Side-chain changes in a minibinder against biotin carboxyl carrier protein

The target was the biotin carboxyl carrier protein subunit of a bacterial acetyl-CoA carboxylase, which shuttles biotin between the enzyme's catalytic sites.

Target sequence: MAEVACPMAGVVAEVKVQPGDTIEPGQELLILESMKMMIPFQSETNGVVKEVKVNVGDFVNEGDVVIVLE

Starting binder, a helical protein of 81 residues: SSELERVVRTLRELLEKGKYKDFQKEVMRNVDPEIAERGFEEEPELFDKLMRGGKKMSDEEARELLRKVLSFLEEVDREEQ

Modelled complex:
């Protein structure tokens, strides 16, 4: 199983995947609000989502595991 | 601006109470992009740490980082007054 770490600090504005989804590089996983800007977080890898560890409104830092892949 | 003045007051209170996640959330949601851009230009190391580094720091290191962020925003607020 692989862990997907958040690349920057922000507030989760949208979660775009759910457990069971297949993801591929470039696919938007989350939208982060950082300094009033909406920044898409895109996957760098292939995988199947096992768990989404965050909800809308959560604050995250760089390195926080936000998604677990099978 | 009056919004920045409110944000600075809120941030000061949050730092005093040790509510560092709430401080960071307030910054991410309420500090205007042009102010953030200025922060990256004038204090690149500080703002890089703000965006990246909270998890690897002790509480005291986090407090010092956020105090410096607050001081920067206070200076911007004074300039806008």
């Amino acid at each position: 199983m692989a862990e997907v770490a958040c690349p920057m600090a922000g507030v989760v504005a949208e979660v775009k995947v759910q457990p069971g989804d297949t993801i591929e590089p470039g696919q938007e996983l989350l939208i982060l609000e950082s300094m009033k800007m909406m920044i898409p977080f895109q996957s760098e890898t292939n995988g199947v989502v096992k768990e989404v560890k965050v909800n809308v409104g959560d604050f995250v830092n760089e390195g926080d595991v936000v998604i677990v892949l099978e | 601006s009056s919004e920045l003045e409110r944000v600075v007051r809120t941030l000061r209170e949050l730092l005093e109470k040790g509510k560092y996640k709430d401080f960071q959330k307030e910054v991410m949601r309420n500090v205007d992009p042009e102010i953030a851009e200025r922060g990256f230009e004038e204090e690149p190391e500080l703002f890089d740490k703000l965006m990246r580094g909270g998890k690897k720091m002790s509480d005291e290191e986090a407090r010092e980082l956020l105090r410096k962020v607050l001081s920067f925003l206070e200076e911007v607020d004074r300039e806008e007054q």

The site on the target spanned strands and their connecting loops. It offered nonpolar side chains, including Ala9, Val11, Met35, Met37 and Phe59, among the polar groups of Glu33, Lys36, Asn61, Glu62 and Asp64. All structures and effects on binding were computed, and none was measured.

1. The binder's Gln24 was mutated to Phe, a change the prediction classed as strongly affinity-enhancing. The starting design had no reliable placement on the target, whereas the variant docked with Phe24, in the second helix, against the target's Phe59. An aromatic ring can cover another with little desolvation cost, so the pair probably supplied an anchor that the polar amide could not. This variant became the running best.

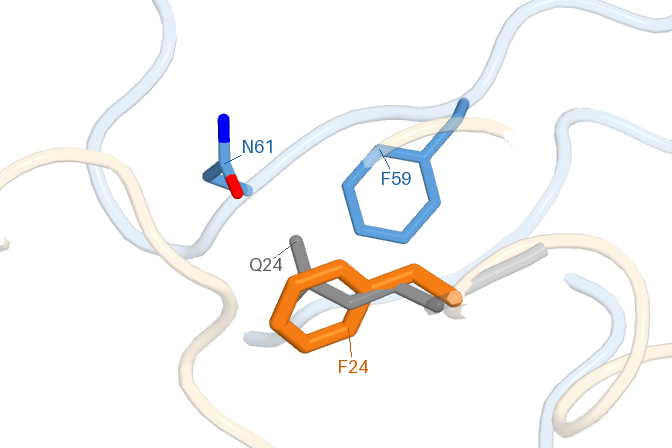
Gln24 to Phe, with the old side chain in gray, the new one in orange, and the target's Phe59 and Asn61 in blue. Only one of the repeated predictions is pictured each time, with dashes for its possible hydrogen bonds; the description keeps to bonds found in a majority of the models.

2. According to the prediction, the Glu75 to Lys variant bound about as well as the running best. Neither side chain at this position in the binder's fifth helix kept a contact with the target, which may explain why reversing the charge mattered so little. The mutation was not kept.

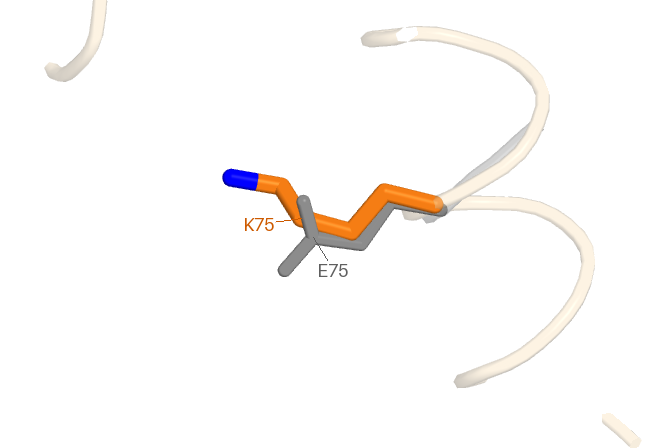
Glu75 to Lys, with no target residue near enough to be drawn.

3. The binder's Val7 was changed to Thr, and the modelled affinity seemed about the same as that of the running best. Both residues, similar in shape, lay off the interface in the first helix. Elsewhere, the binder's Lys25 stopped resting against the target's Phe59, at no evident cost. Val7 was retained.

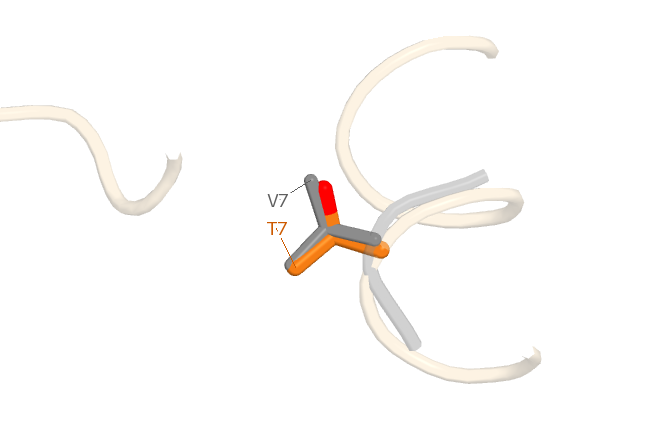
Val7 to Thr, with no target residue within drawing range.

4. The computed effect of Glu5 to Arg, judged against the running best, was neutral. This position in the binder's first helix made no lasting target contact with either charge. The contact between binder Lys25 and target Phe59 again lapsed, suggesting that it was dispensable. The running best stood.

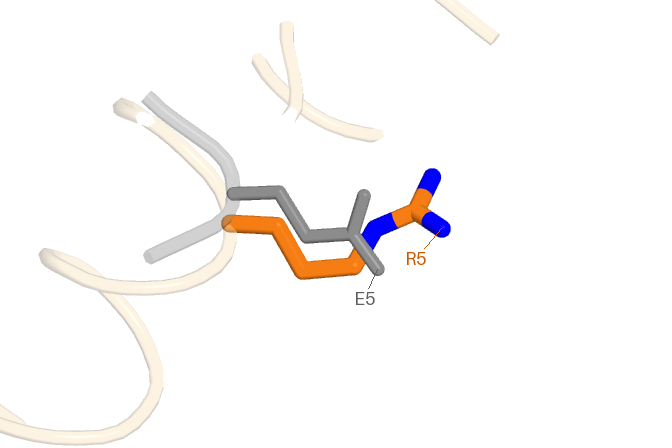
Glu5 to Arg, with no target residue close enough to appear.

5. For this binder, combining Glu5 to Arg, Asp59 to Lys and Glu75 to Lys was predicted to be binding-neutral. None of these positions, in the first and fifth helices, engaged the target before or after. Added positive charge away from the interface apparently gained nothing, despite the target's acidic residues, and the mutations were set aside.

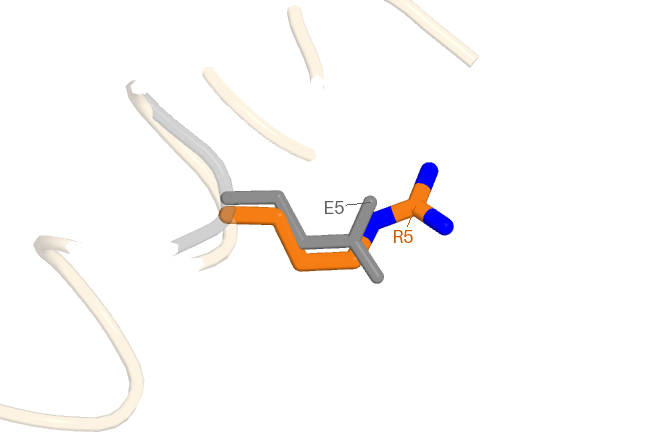
Glu5 to Arg in the combined variant, with no target residue near enough to show.

6. Changing the binder's Asp32 to Glu, Leu50 to Met and Arg52 to Ser hurt predicted binding severely. In the running best, loop residue Asp32 formed a salt bridge with the target's Lys36. From the fourth helix, Leu50 touched the target's Met35, while Arg52 lay against the target's Glu62 and shared a backbone hydrogen bond with it. The variant could not be placed reliably and was dropped, with no single mutation identifiable as the cause.

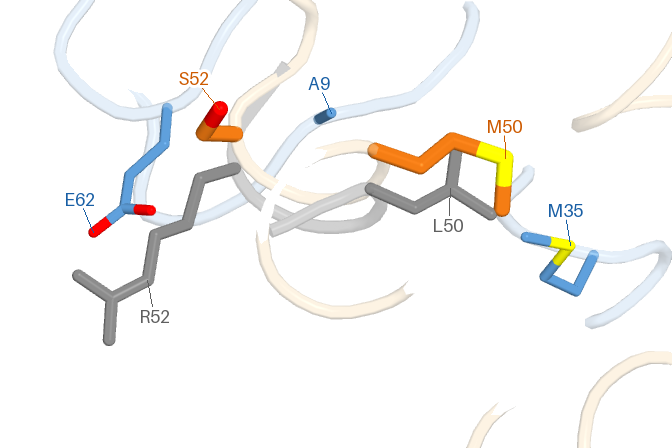
Arg52 to Ser and Leu50 to Met, near the target's Ala9, Met35 and Glu62.

7. The binder's Val31 was mutated to Gln, which the prediction classed as strongly affinity-reducing. Valine had reached from a loop to the target's Met35, and with glutamine no well-defined complex emerged. A compact hydrocarbon probably suited the methionine better than a longer side chain whose amide needed hydrogen-bonding partners. Val31 stayed.

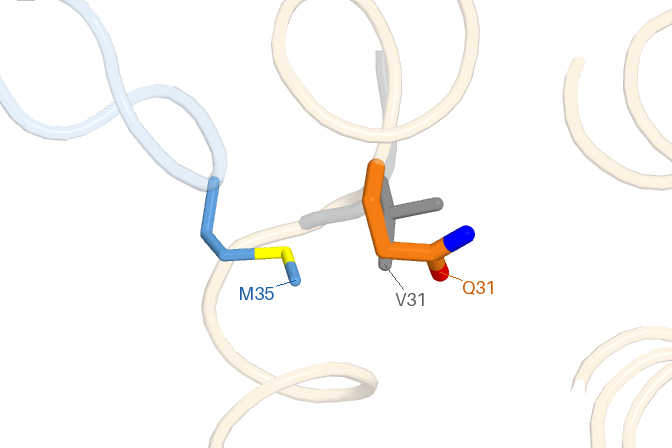
Val31 to Gln, beside the target's Met35.

8. According to the prediction, the variant with Lys25 to Met, Arg29 to Met and Arg52 to Lys bound far worse than the running best. Both methionines, in the binder's second helix, preserved the earlier packing around the target's Val11. However, Lys25's hydrogen bond to the backbone of target Gly57 disappeared, as did Arg29's salt bridge with target Glu33. Lys52 maintained the contacts with target Glu62, and the binder's Lys55 traded contact with target Gly63 for a backbone hydrogen bond to Asn61. The lost polar bonds plausibly contributed, although their share could not be separated from that of position 52. The variant was discarded.

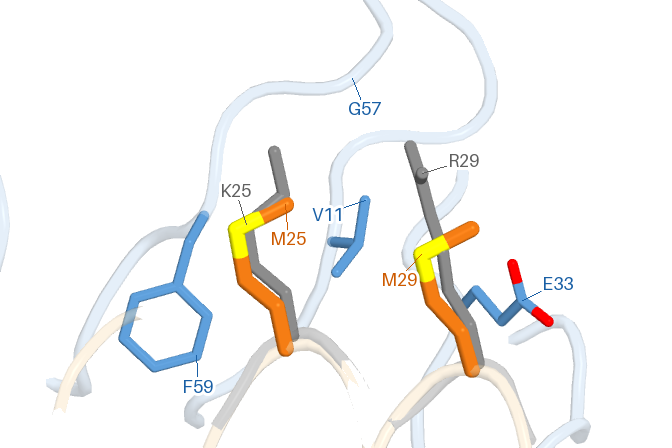
Arg29 to Met and Lys25 to Met, with the target's Val11, Glu33, Gly57 and Phe59.

9. The modelled effect of Arg52 to Met, judged against the running best, was a reduction in binding. The backbone hydrogen bond to the target's Glu62 survived, but the packing against that residue did not, and the binder's Lys55 lost touch with the target's Gly63. Methionine offers length without a charged tip, and may therefore have been a poorer neighbour for glutamate. Arg52 was kept.

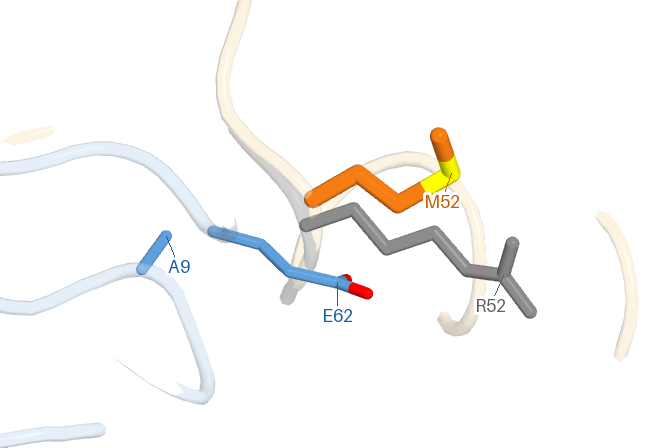
Arg52 to Met, near the target's Ala9 and Glu62.

10. For this binder, Asp32 to Leu, Pro33 to Ser and Leu50 to Phe together were predicted to hinder binding greatly. Pro33, in the third helix, had rested on the target's Lys36 and Met37, and the variant had no dependable docked arrangement. Leucine could not reproduce Asp32's salt bridge, serine may have loosened the helix start, and phenylalanine may have crowded the target's Met35. Any of these could have mattered, and none was adopted.

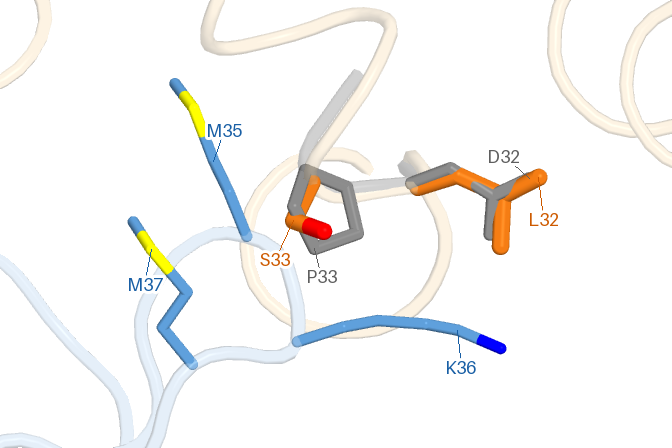
Pro33 to Ser and Asp32 to Leu, with the target's Met35, Lys36 and Met37.

11. Changing the binder's Arg52 to Lys, Ala62 to Ile and Asp77 to Asn hurt computed binding. Lys52 formed a salt bridge with the target's Glu62 in place of arginine's packing and backbone hydrogen bond. The binder's Lys21 also parted from target Phe59, and its Gly54 and Lys55 from target Asn61. Since the other two mutations lay off the interface in the fifth helix, lysine was the likeliest cause, though it was not tested alone. The running best was unchanged.

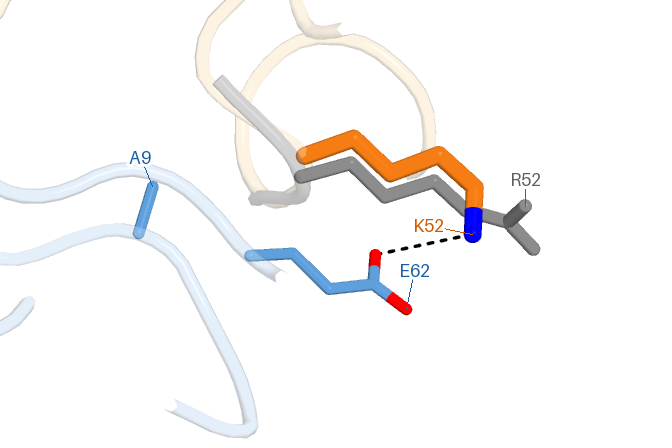
Arg52 to Lys, beside the target's Ala9 and Glu62.

12. The binder's Arg52 was mutated to His, and the prediction classed this as strongly affinity-reducing. Histidine touched the target's Met8 and Glu62 and hydrogen-bonded to the latter, but the bond between the backbones was gone. Also lost were binder Met51's contact with target Met35, binder Gly54's hydrogen bond to target Asn61, and binder Lys55's salt bridge with target Asp64. Accommodating the ring may have displaced the whole segment, and the variant was dropped.

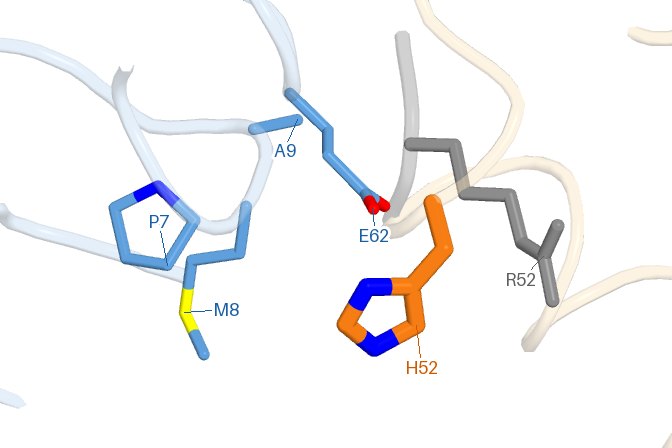
Arg52 to His, among the target's Pro7, Met8, Ala9 and Glu62.

13. With the binder's Val27 changed to Ala, Asn30 to Gln and Val31 to Tyr, the modelled affinity seemed far lower than that of the running best. Both valines, around the end of the second helix, had contacted the target's Met35, while Asn30 only grazed the target's Lys36. No convincing complex remained. Shrinking one valine and enlarging the other probably spoiled the fit around methionine, although the individual effects were unresolved. None was carried forward.

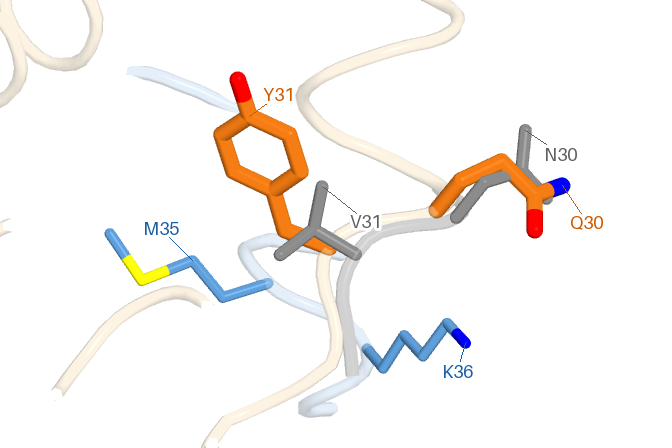
Val31 to Tyr and Asn30 to Gln, near the target's Met35 and Lys36.

14. The predicted effect of Lys25 to Leu, Asn30 to Tyr and Pro33 to Trp, judged against the running best, was a large reduction in binding. The original binder residues had met both the target's Val11 and Phe59 patch and its Lys36 turn, whereas the variant found no reliable position. Leucine could not donate lysine's side-chain hydrogen bond, and the aromatic rings may have been too bulky. The set was rejected without any one cause being isolated.

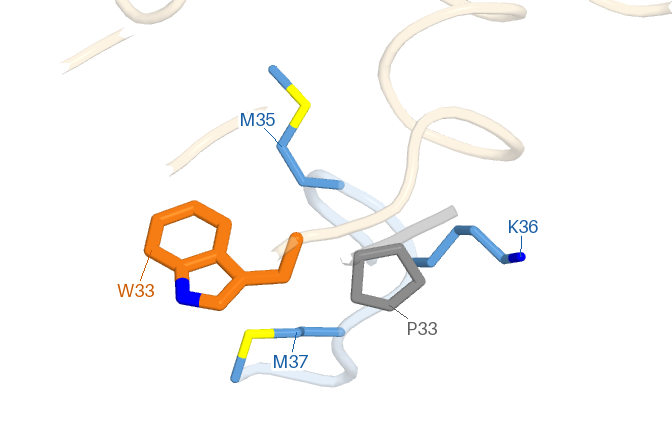
Pro33 to Trp, with the target's Met35, Lys36 and Met37.

15. For this binder, Asp48 to Glu, Ala62 to Gln and Asp77 to Leu together were predicted to help binding. None of these positions, in the fourth and fifth helices, held a target contact before or after, and binder Lys25 again left target Phe59. The contacts at the mutated positions did not explain the gain. All three mutations entered the running best alongside Phe24.

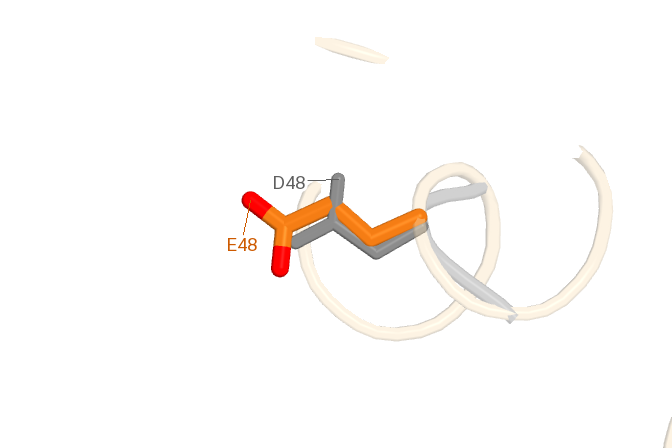
Asp48 to Glu, with no target residue close enough to be drawn.

16. The Arg52 to Asn change hurt predicted binding severely. In the new running best, the binder's Arg52 made a salt bridge with the target's Glu62 besides its packing and backbone hydrogen bond. Asparagine kept only the packing. Although binder Lys25 returned to target Phe59, the binder's Lys21, Met28 and Gly54 lost their respective contacts with the target's Phe59, Gly10 and Asn61. The short, neutral side chain apparently unsettled the wider interface, and arginine was retained.

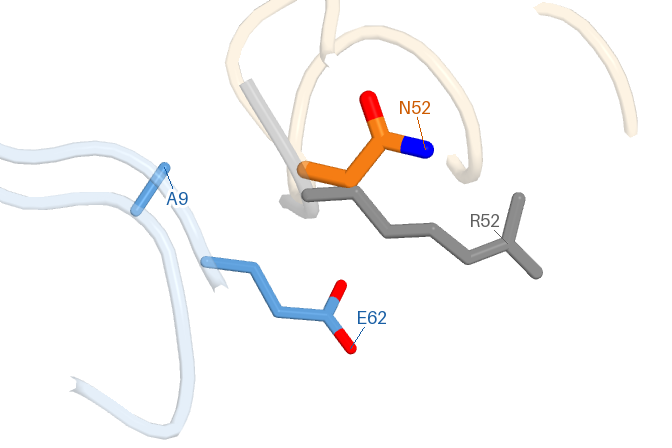
Arg52 to Asn, near the target's Ala9 and Glu62.

The best design overall was variant 15, which carried Gln24 to Phe, Asp48 to Glu, Ala62 to Gln and Asp77 to Leu. It had a confidently modelled interface and was predicted to bind far better than the start.

Final sequence: SSELERVVRTLRELLEKGKYKDFFKEVMRNVDPEIAERGFEEEPELFEKLMRGGKKMSDEEQRELLRKVLSFLEEVLREEQ

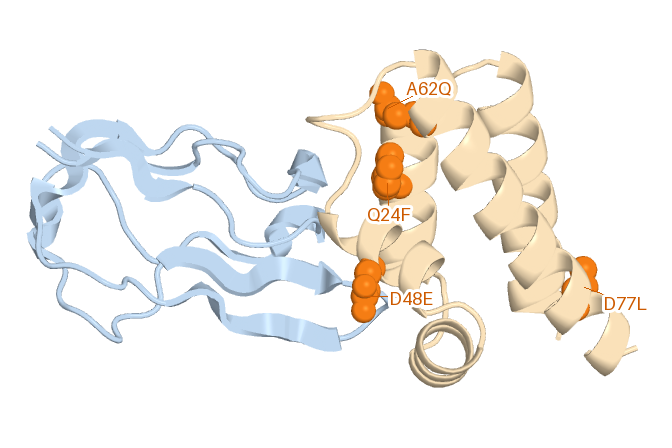
The whole final complex, with the target in pale blue, the binder in pale orange, and side chains that differ from the start as orange spheres.

Against this target, the predictions favored an aromatic ring at binder position 24, facing the target's Phe59, and a nonpolar surround for the target's Met35. The binder's Val27, Ala36, Phe47, Leu50 and Met51 supplied that surround in the final model, and valine was strongly preferred to glutamine at position 31. Backbone hydrogen bonds tied binder Met28 to target Met35 and Lys36, and binder Met51, Arg52 and Gly54 to target Ala9, Glu62 and Asn61, respectively.

The favored design also matched charges locally, pairing the binder's Arg29, Asp32, Arg52 and Lys55 with the target's Glu33, Lys36, Glu62 and Asp64, in that order. Arginine at position 52 was the best-supported preference, since every variant replacing it fared worse. The predictions also argued against removing polar groups at binder positions 25, 29 and 32 or adding bulk around the target's Met35 and Lys36, though that evidence came from combined mutations. Positive charge added away from the site brought no predicted benefit.